Researcher: A glutamate on one helix of the target, a Cro/CI family transcriptional regulator from Burkholderiaceae, meets two loops of our nanobody binder.

The target sequence is: MDTFRTYFKGLTKAERDALAKQVGTTAAYLWQIAYKQRRCNESMAIEIEKASQRAVTVEDLRPDVDWAYVRNSAQSIADSEIVDRAQASDDAQPPVGRGSAARHKKSSQ

The starting binder is: QLQLVESGGGLVQAGGSMRLSCAASRNIEFMEVGWHRQAPGKQRELVAKIGDTSPEYADSVKGRFTISRDNTKNTVYLQMNSLKVEDTAVYYCAASFPALGVEYWGQGTQVTVSS

Computed backbone of the complex, before any changes:
């Protein structure tokens, strides 16, 4: 059985309403996610993981997303910054495309 | 809702051991569960709690008390060893979804440690 479905079904109505409020949605919407009638987007998966204190994870809700890569990025980014900092004395150009591309896509009119 | 019923309390000699049990009326698998205690004239304090990760203990009970849970029986346990007179209190079982601000409490069970 789906972990989110099992978790959500085991809540009382008041607990489900509290979860929905914390996540910023409705209990009806969460029921649709629990029964695969609606896809849980990445932002909502993160909020559900937070609100459930990892009783339900983003991997449970969206197994199709490479969360392993995302979760390790903070360490890899920190390690890359150490290497970049060590090499920056000889390298005048910042690494290309590392977050900048995402910002440019949001600026379209 | 959720009902929590403690058992296993009573009178015990200092240096002795006792195991408390807490039976839940429904599945507590995804809840944070724990034990609190209130000695006469004192505020209720956390003794031990367990969720998805390693248990946490009050400093005063570390090394002496062990919390565990059996999700198939909807039951939480507190094994208390090397009991001291200052462990005398009413012990309460608690279960919660902390991020949701939802918590439930049992009625409490008296533990009395005699010298």

Modeller: That is target E15, which forms a salt bridge with binder R26 in CDR1 and also lies against CDR3. Numbering runs sequentially along each chain, with no antibody scheme. Every structure here is computed, so each binding effect is a prediction rather than a measurement.

Researcher: The first step is Y104F. Binder Y104, in CDR3, hydrogen-bonds to target E15. Does binding get worse or better?

Modeller: Worse, most likely. The variant cannot be placed reliably on the target. Phenylalanine keeps the ring but lacks the hydroxyl, which suggests that the hydrogen bond matters. The start remains the current lead.

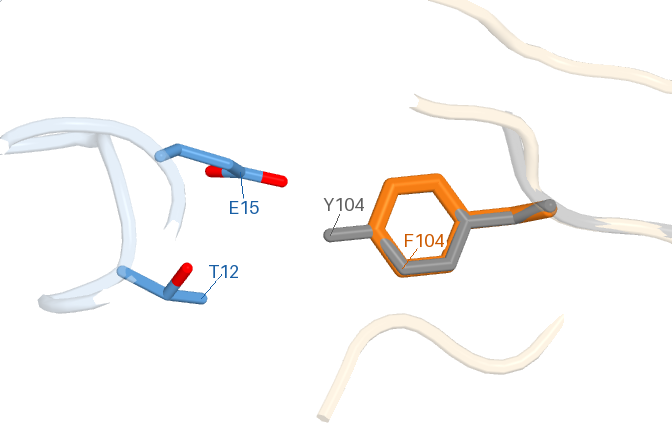
Y104F overlaid on the starting pose near target T12 and E15, with the old side chain gray, the new one orange and target residues blue. The close-ups each come from a single predicted structure, whose polar contacts are dashed; the discussion ignores those that don't recur across predictions.

Researcher: Binder A99, in CDR3, rests against target A51 and Q53 and makes a backbone hydrogen bond to Q53. Is A99W likely to hurt the interaction?

Modeller: Yes, it likely does, so alanine stays. No dependable binding arrangement emerges. Where the backbone comes this close to the target, there is probably too little room for an indole.

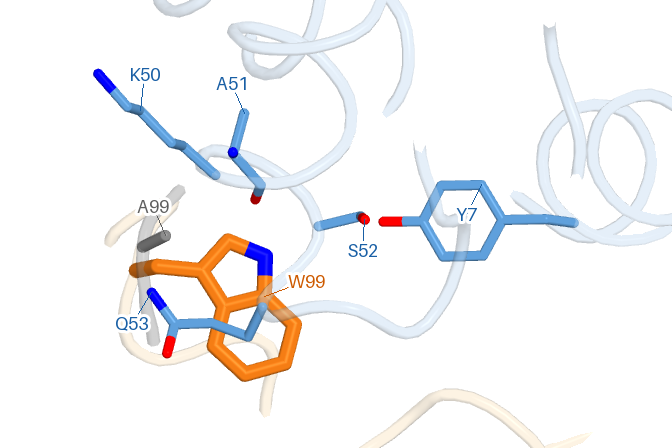
A99W with target Y7, K50, A51, S52 and Q53.

Researcher: How would Y104H, replacing the binder tyrosine that bonds to target E15, change engagement?

Modeller: It is predicted to weaken engagement, and the binder's placement becomes uncertain. Histidine can donate a hydrogen bond, but it is shorter and may not reach the carboxylate. Y104 is kept.

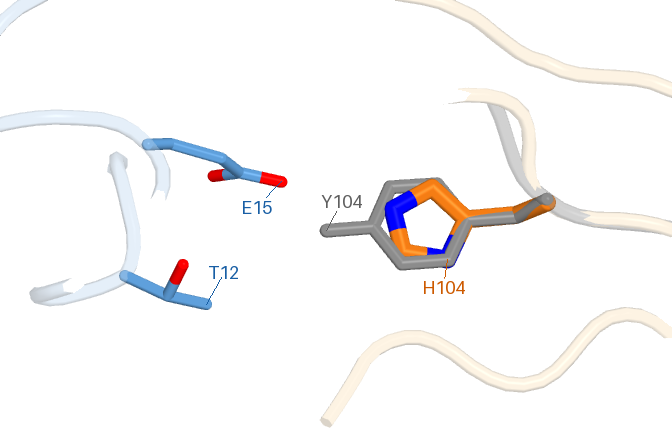
Y104H overlaid on the starting pose, with target T12 and E15.

Researcher: Binder L100, in CDR3, nestles among target A18, L19, Q22 and A51. What do you predict for L100D?

Modeller: Probably weaker engagement, with no well-defined complex. Those helical residues form a largely nonpolar patch, where a carboxylate would presumably shed water with little compensation. Leucine stays.

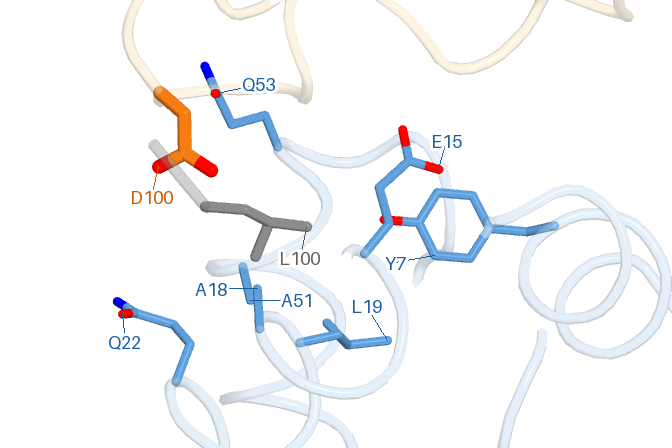
L100D overlaid on the starting pose, with target Y7, E15, A18, L19, Q22, A51 and Q53.

Researcher: Binder D52, in CDR2, only grazes target R54. Does D52F make the binder stick better?

Modeller: Yes, predicted binding improves, and this variant becomes the current lead. F52 lies against target A55. A nonpolar contact with that alanine seems to be worth more than a glancing approach to arginine, despite the opposite charges.

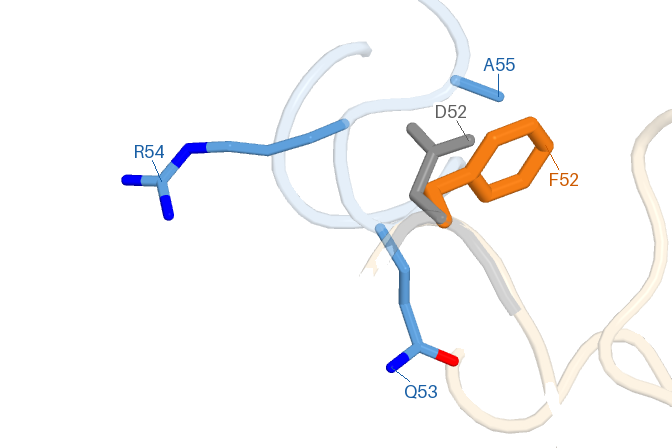
D52F with target Q53, R54 and A55.

Researcher: In the current lead, V102 of CDR3 lightly brushes target E15 and A18. Does V102D weaken or strengthen the association?

Modeller: It weakens the modelled association greatly, so valine stays. The variant has no trustworthy position on the target. A likely cause is repulsion between the new aspartate and target E15, since even a marginal position can bring like charges together.

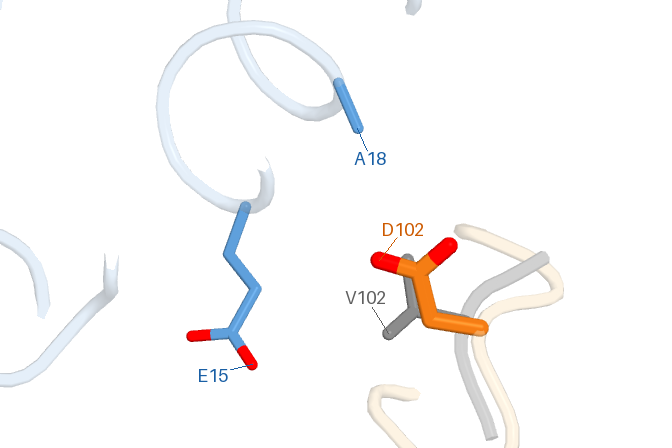
V102D overlaid on the current lead's pose, with target E15 and A18.

Researcher: Binder F52 touches target A55. Is binding worse or better with F52P?

Modeller: Most likely neither, and the current lead keeps F52. Proline also contacts A55, suggesting that a modest nonpolar surface is enough here and need not be aromatic.

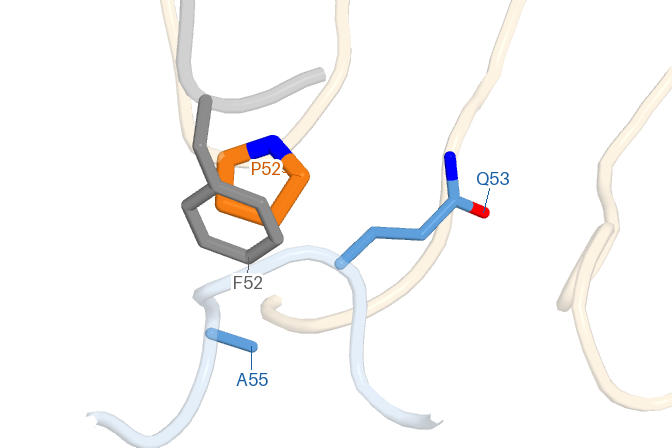
F52P with target Q53 and A55.

Researcher: Binder G51, in CDR2, has no consistent contact with the target. Is G51Y likely to hurt the interaction?

Modeller: No, it is predicted to help a great deal, and it joins F52 in the current lead. Y51 hydrogen-bonds to the backbone of target S52 and Q53 and leans against Q53. Tyrosine probably spans a gap that glycine leaves open, reaching backbone groups where a target helix gives way to a loop.

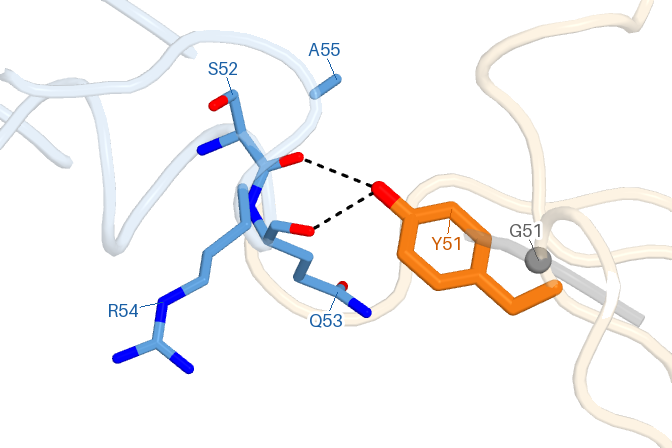
G51Y with target S52, Q53, R54 and A55.

Researcher: Binder F30, in CDR1, sits against target Y7 and A55. How would F30L change engagement?

Modeller: It sharply weakens predicted engagement, so F30 stays. Leucine touches the same residues, so the contacts alone do not explain the loss. A flat aromatic ring may fit against Y7 better than a branched side chain does.

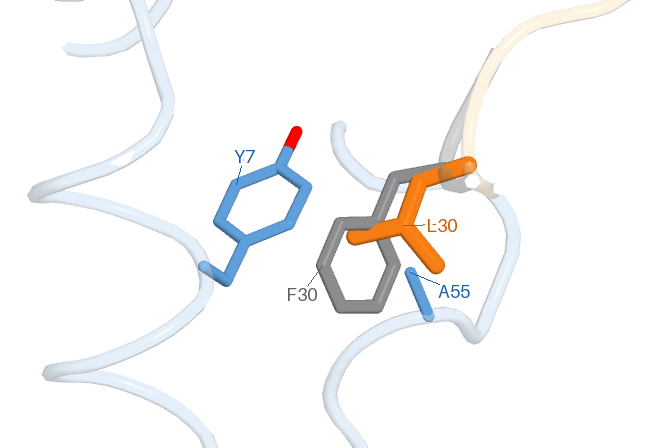
F30L with target Y7 and A55.

Researcher: Binder P98, in CDR3, rests on target Q53. What consequence do you expect from P98L?

Modeller: Probably weaker engagement, and proline is retained. L98 makes a backbone hydrogen bond to Q53, but the packing is lost. Proline's ring may both fit that surface and hold CDR3 in a useful shape.

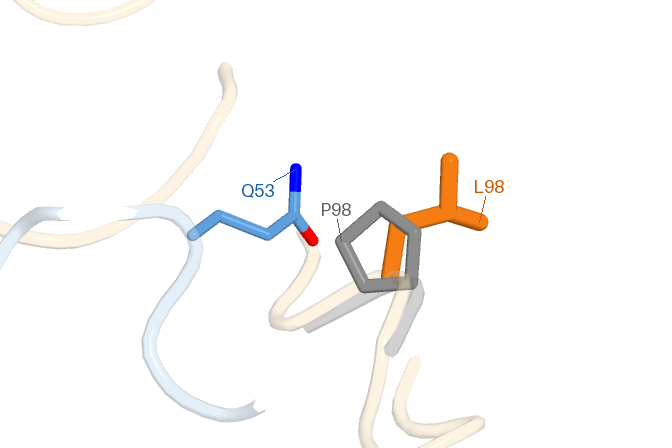
P98L with target Q53.

Researcher: Binder S54, in CDR2, makes no lasting contact with the target. Does S54R make the binder stick better?

Modeller: No, computed binding gets worse, and the mutation is dropped. Arginine makes no lasting contact either, so the interface offers no clear explanation.

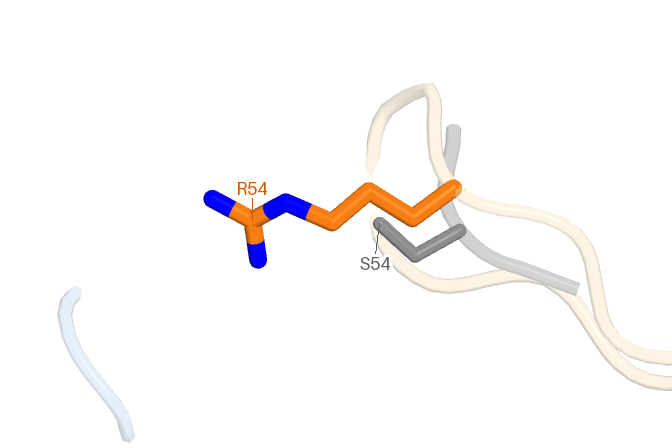
S54R, with no target residue near enough to be drawn.

Researcher: This step applies L100D to the current lead, which carries Y51 and F52. Binder L100 still contacts target A18, L19, Q22 and A51. Does the association weaken or strengthen?

Modeller: It is predicted to weaken greatly, leaving no reliable arrangement of the complex. The CDR2 contacts apparently cannot offset putting a charge into that nonpolar patch. L100 stays.

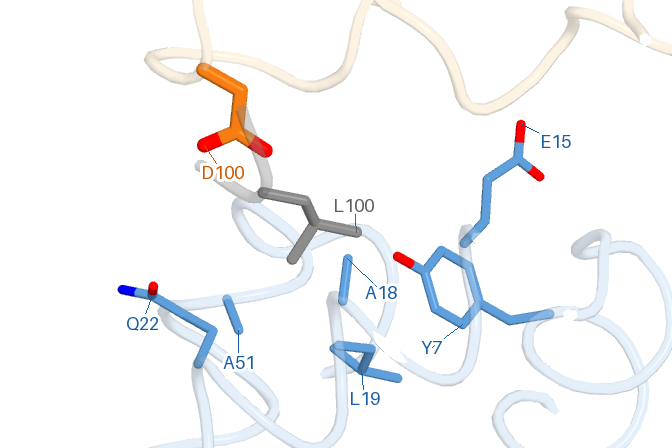
L100D overlaid on the current lead's pose, with target Y7, E15, A18, L19, Q22 and A51.

Researcher: F30Y alters the binder ring that meets target Y7 and A55. Does binding get worse or better?

Modeller: Most likely neither, so the current lead keeps F30. Tyrosine holds the same contacts. That fits the idea that the aromatic ring is what counts, with the hydroxyl simply tolerated.

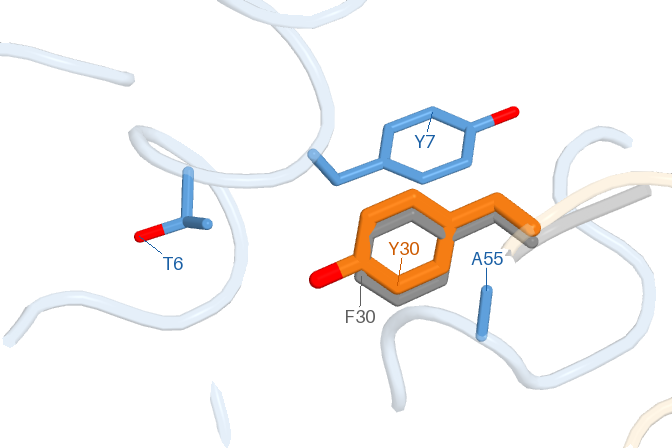
F30Y with target T6, Y7 and A55.

Researcher: Binder F52 still lies against target A55. Is F52W likely to hurt the interaction?

Modeller: Yes, it likely hurts, and F52 stays. Tryptophan also touches A55, so the contacts leave the difference unexplained. Since phenylalanine and proline fare alike, the indole may just be too bulky to sit comfortably.

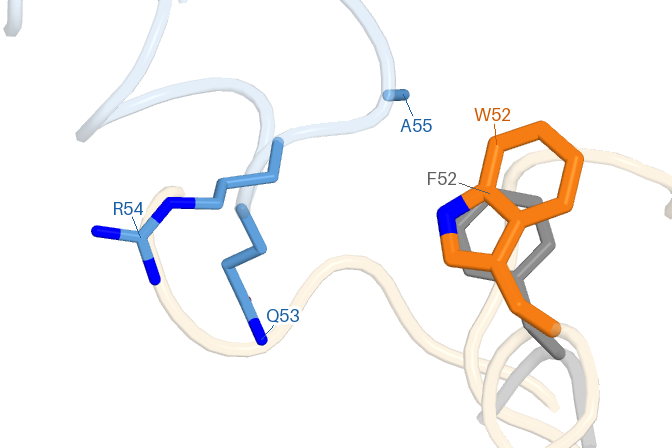
F52W with target Q53, R54 and A55.

Researcher: How would F30R change engagement, given binder F30's contacts with target Y7 and A55?

Modeller: It is expected to weaken engagement severely, and the binder can no longer be positioned with confidence. A flexible, charged side chain probably cannot replace the ring's fit on this surface. F30 is kept.

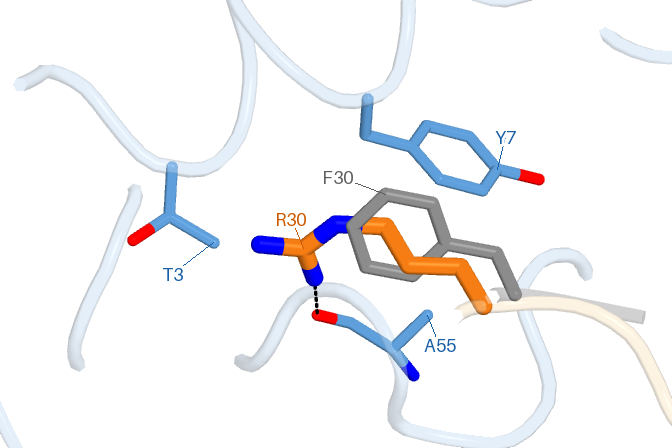
F30R with target T3, Y7 and A55.

Researcher: What do you predict for P98E, at the binder proline that touches target Q53?

Modeller: Probably much weaker engagement, with no convincing bound arrangement, so proline stays. Like leucine, glutamate gives up the ring's constraint on the backbone. It also adds a charge that may be costly to bury.

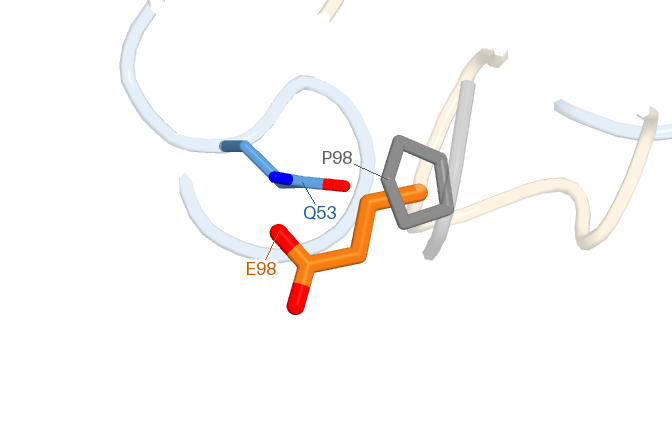
P98E overlaid on the current lead's pose, with target Q53.

Researcher: Which design ranks best overall?

Modeller: The starting binder with G51Y+D52F. Its predicted binding is far better than the start's, and the modelled interface is moderately confident.

Its sequence is: QLQLVESGGGLVQAGGSMRLSCAASRNIEFMEVGWHRQAPGKQRELVAKIYFTSPEYADSVKGRFTISRDNTKNTVYLQMNSLKVEDTAVYYCAASFPALGVEYWGQGTQVTVSS

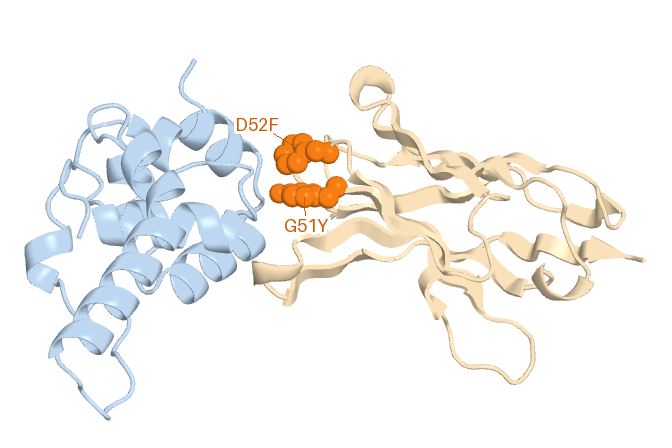
The whole final complex, with the target pale blue, the binder pale orange and the side chains of G51Y+D52F as orange spheres.

Researcher: What does this target want from a binder?

Modeller: Around target E15, the predictions favor a tyrosine at binder position 104 to supply a hydrogen bond. Binder R26 pairs with E15, and binder F97 covers target L11 and E15, though no mutation tests either. Elsewhere in CDR3, they favor proline at 98 and a small alanine at 99 against target Q53, with a hydrophobic leucine at 100 among target A18, L19, Q22 and A51.

In CDR1, they favor phenylalanine or tyrosine at 30, facing target Y7 and A55. In CDR2, they favor tyrosine at 51 to reach the backbone of target S52 and Q53, and a nonpolar residue such as phenylalanine or proline at 52 beside target A55.

The predictions argue against acidic side chains at binder positions 98, 100 and 102, tryptophan at 52 or 99, leucine at 30 or 98, arginine at 30 or 54, and phenylalanine or histidine at 104.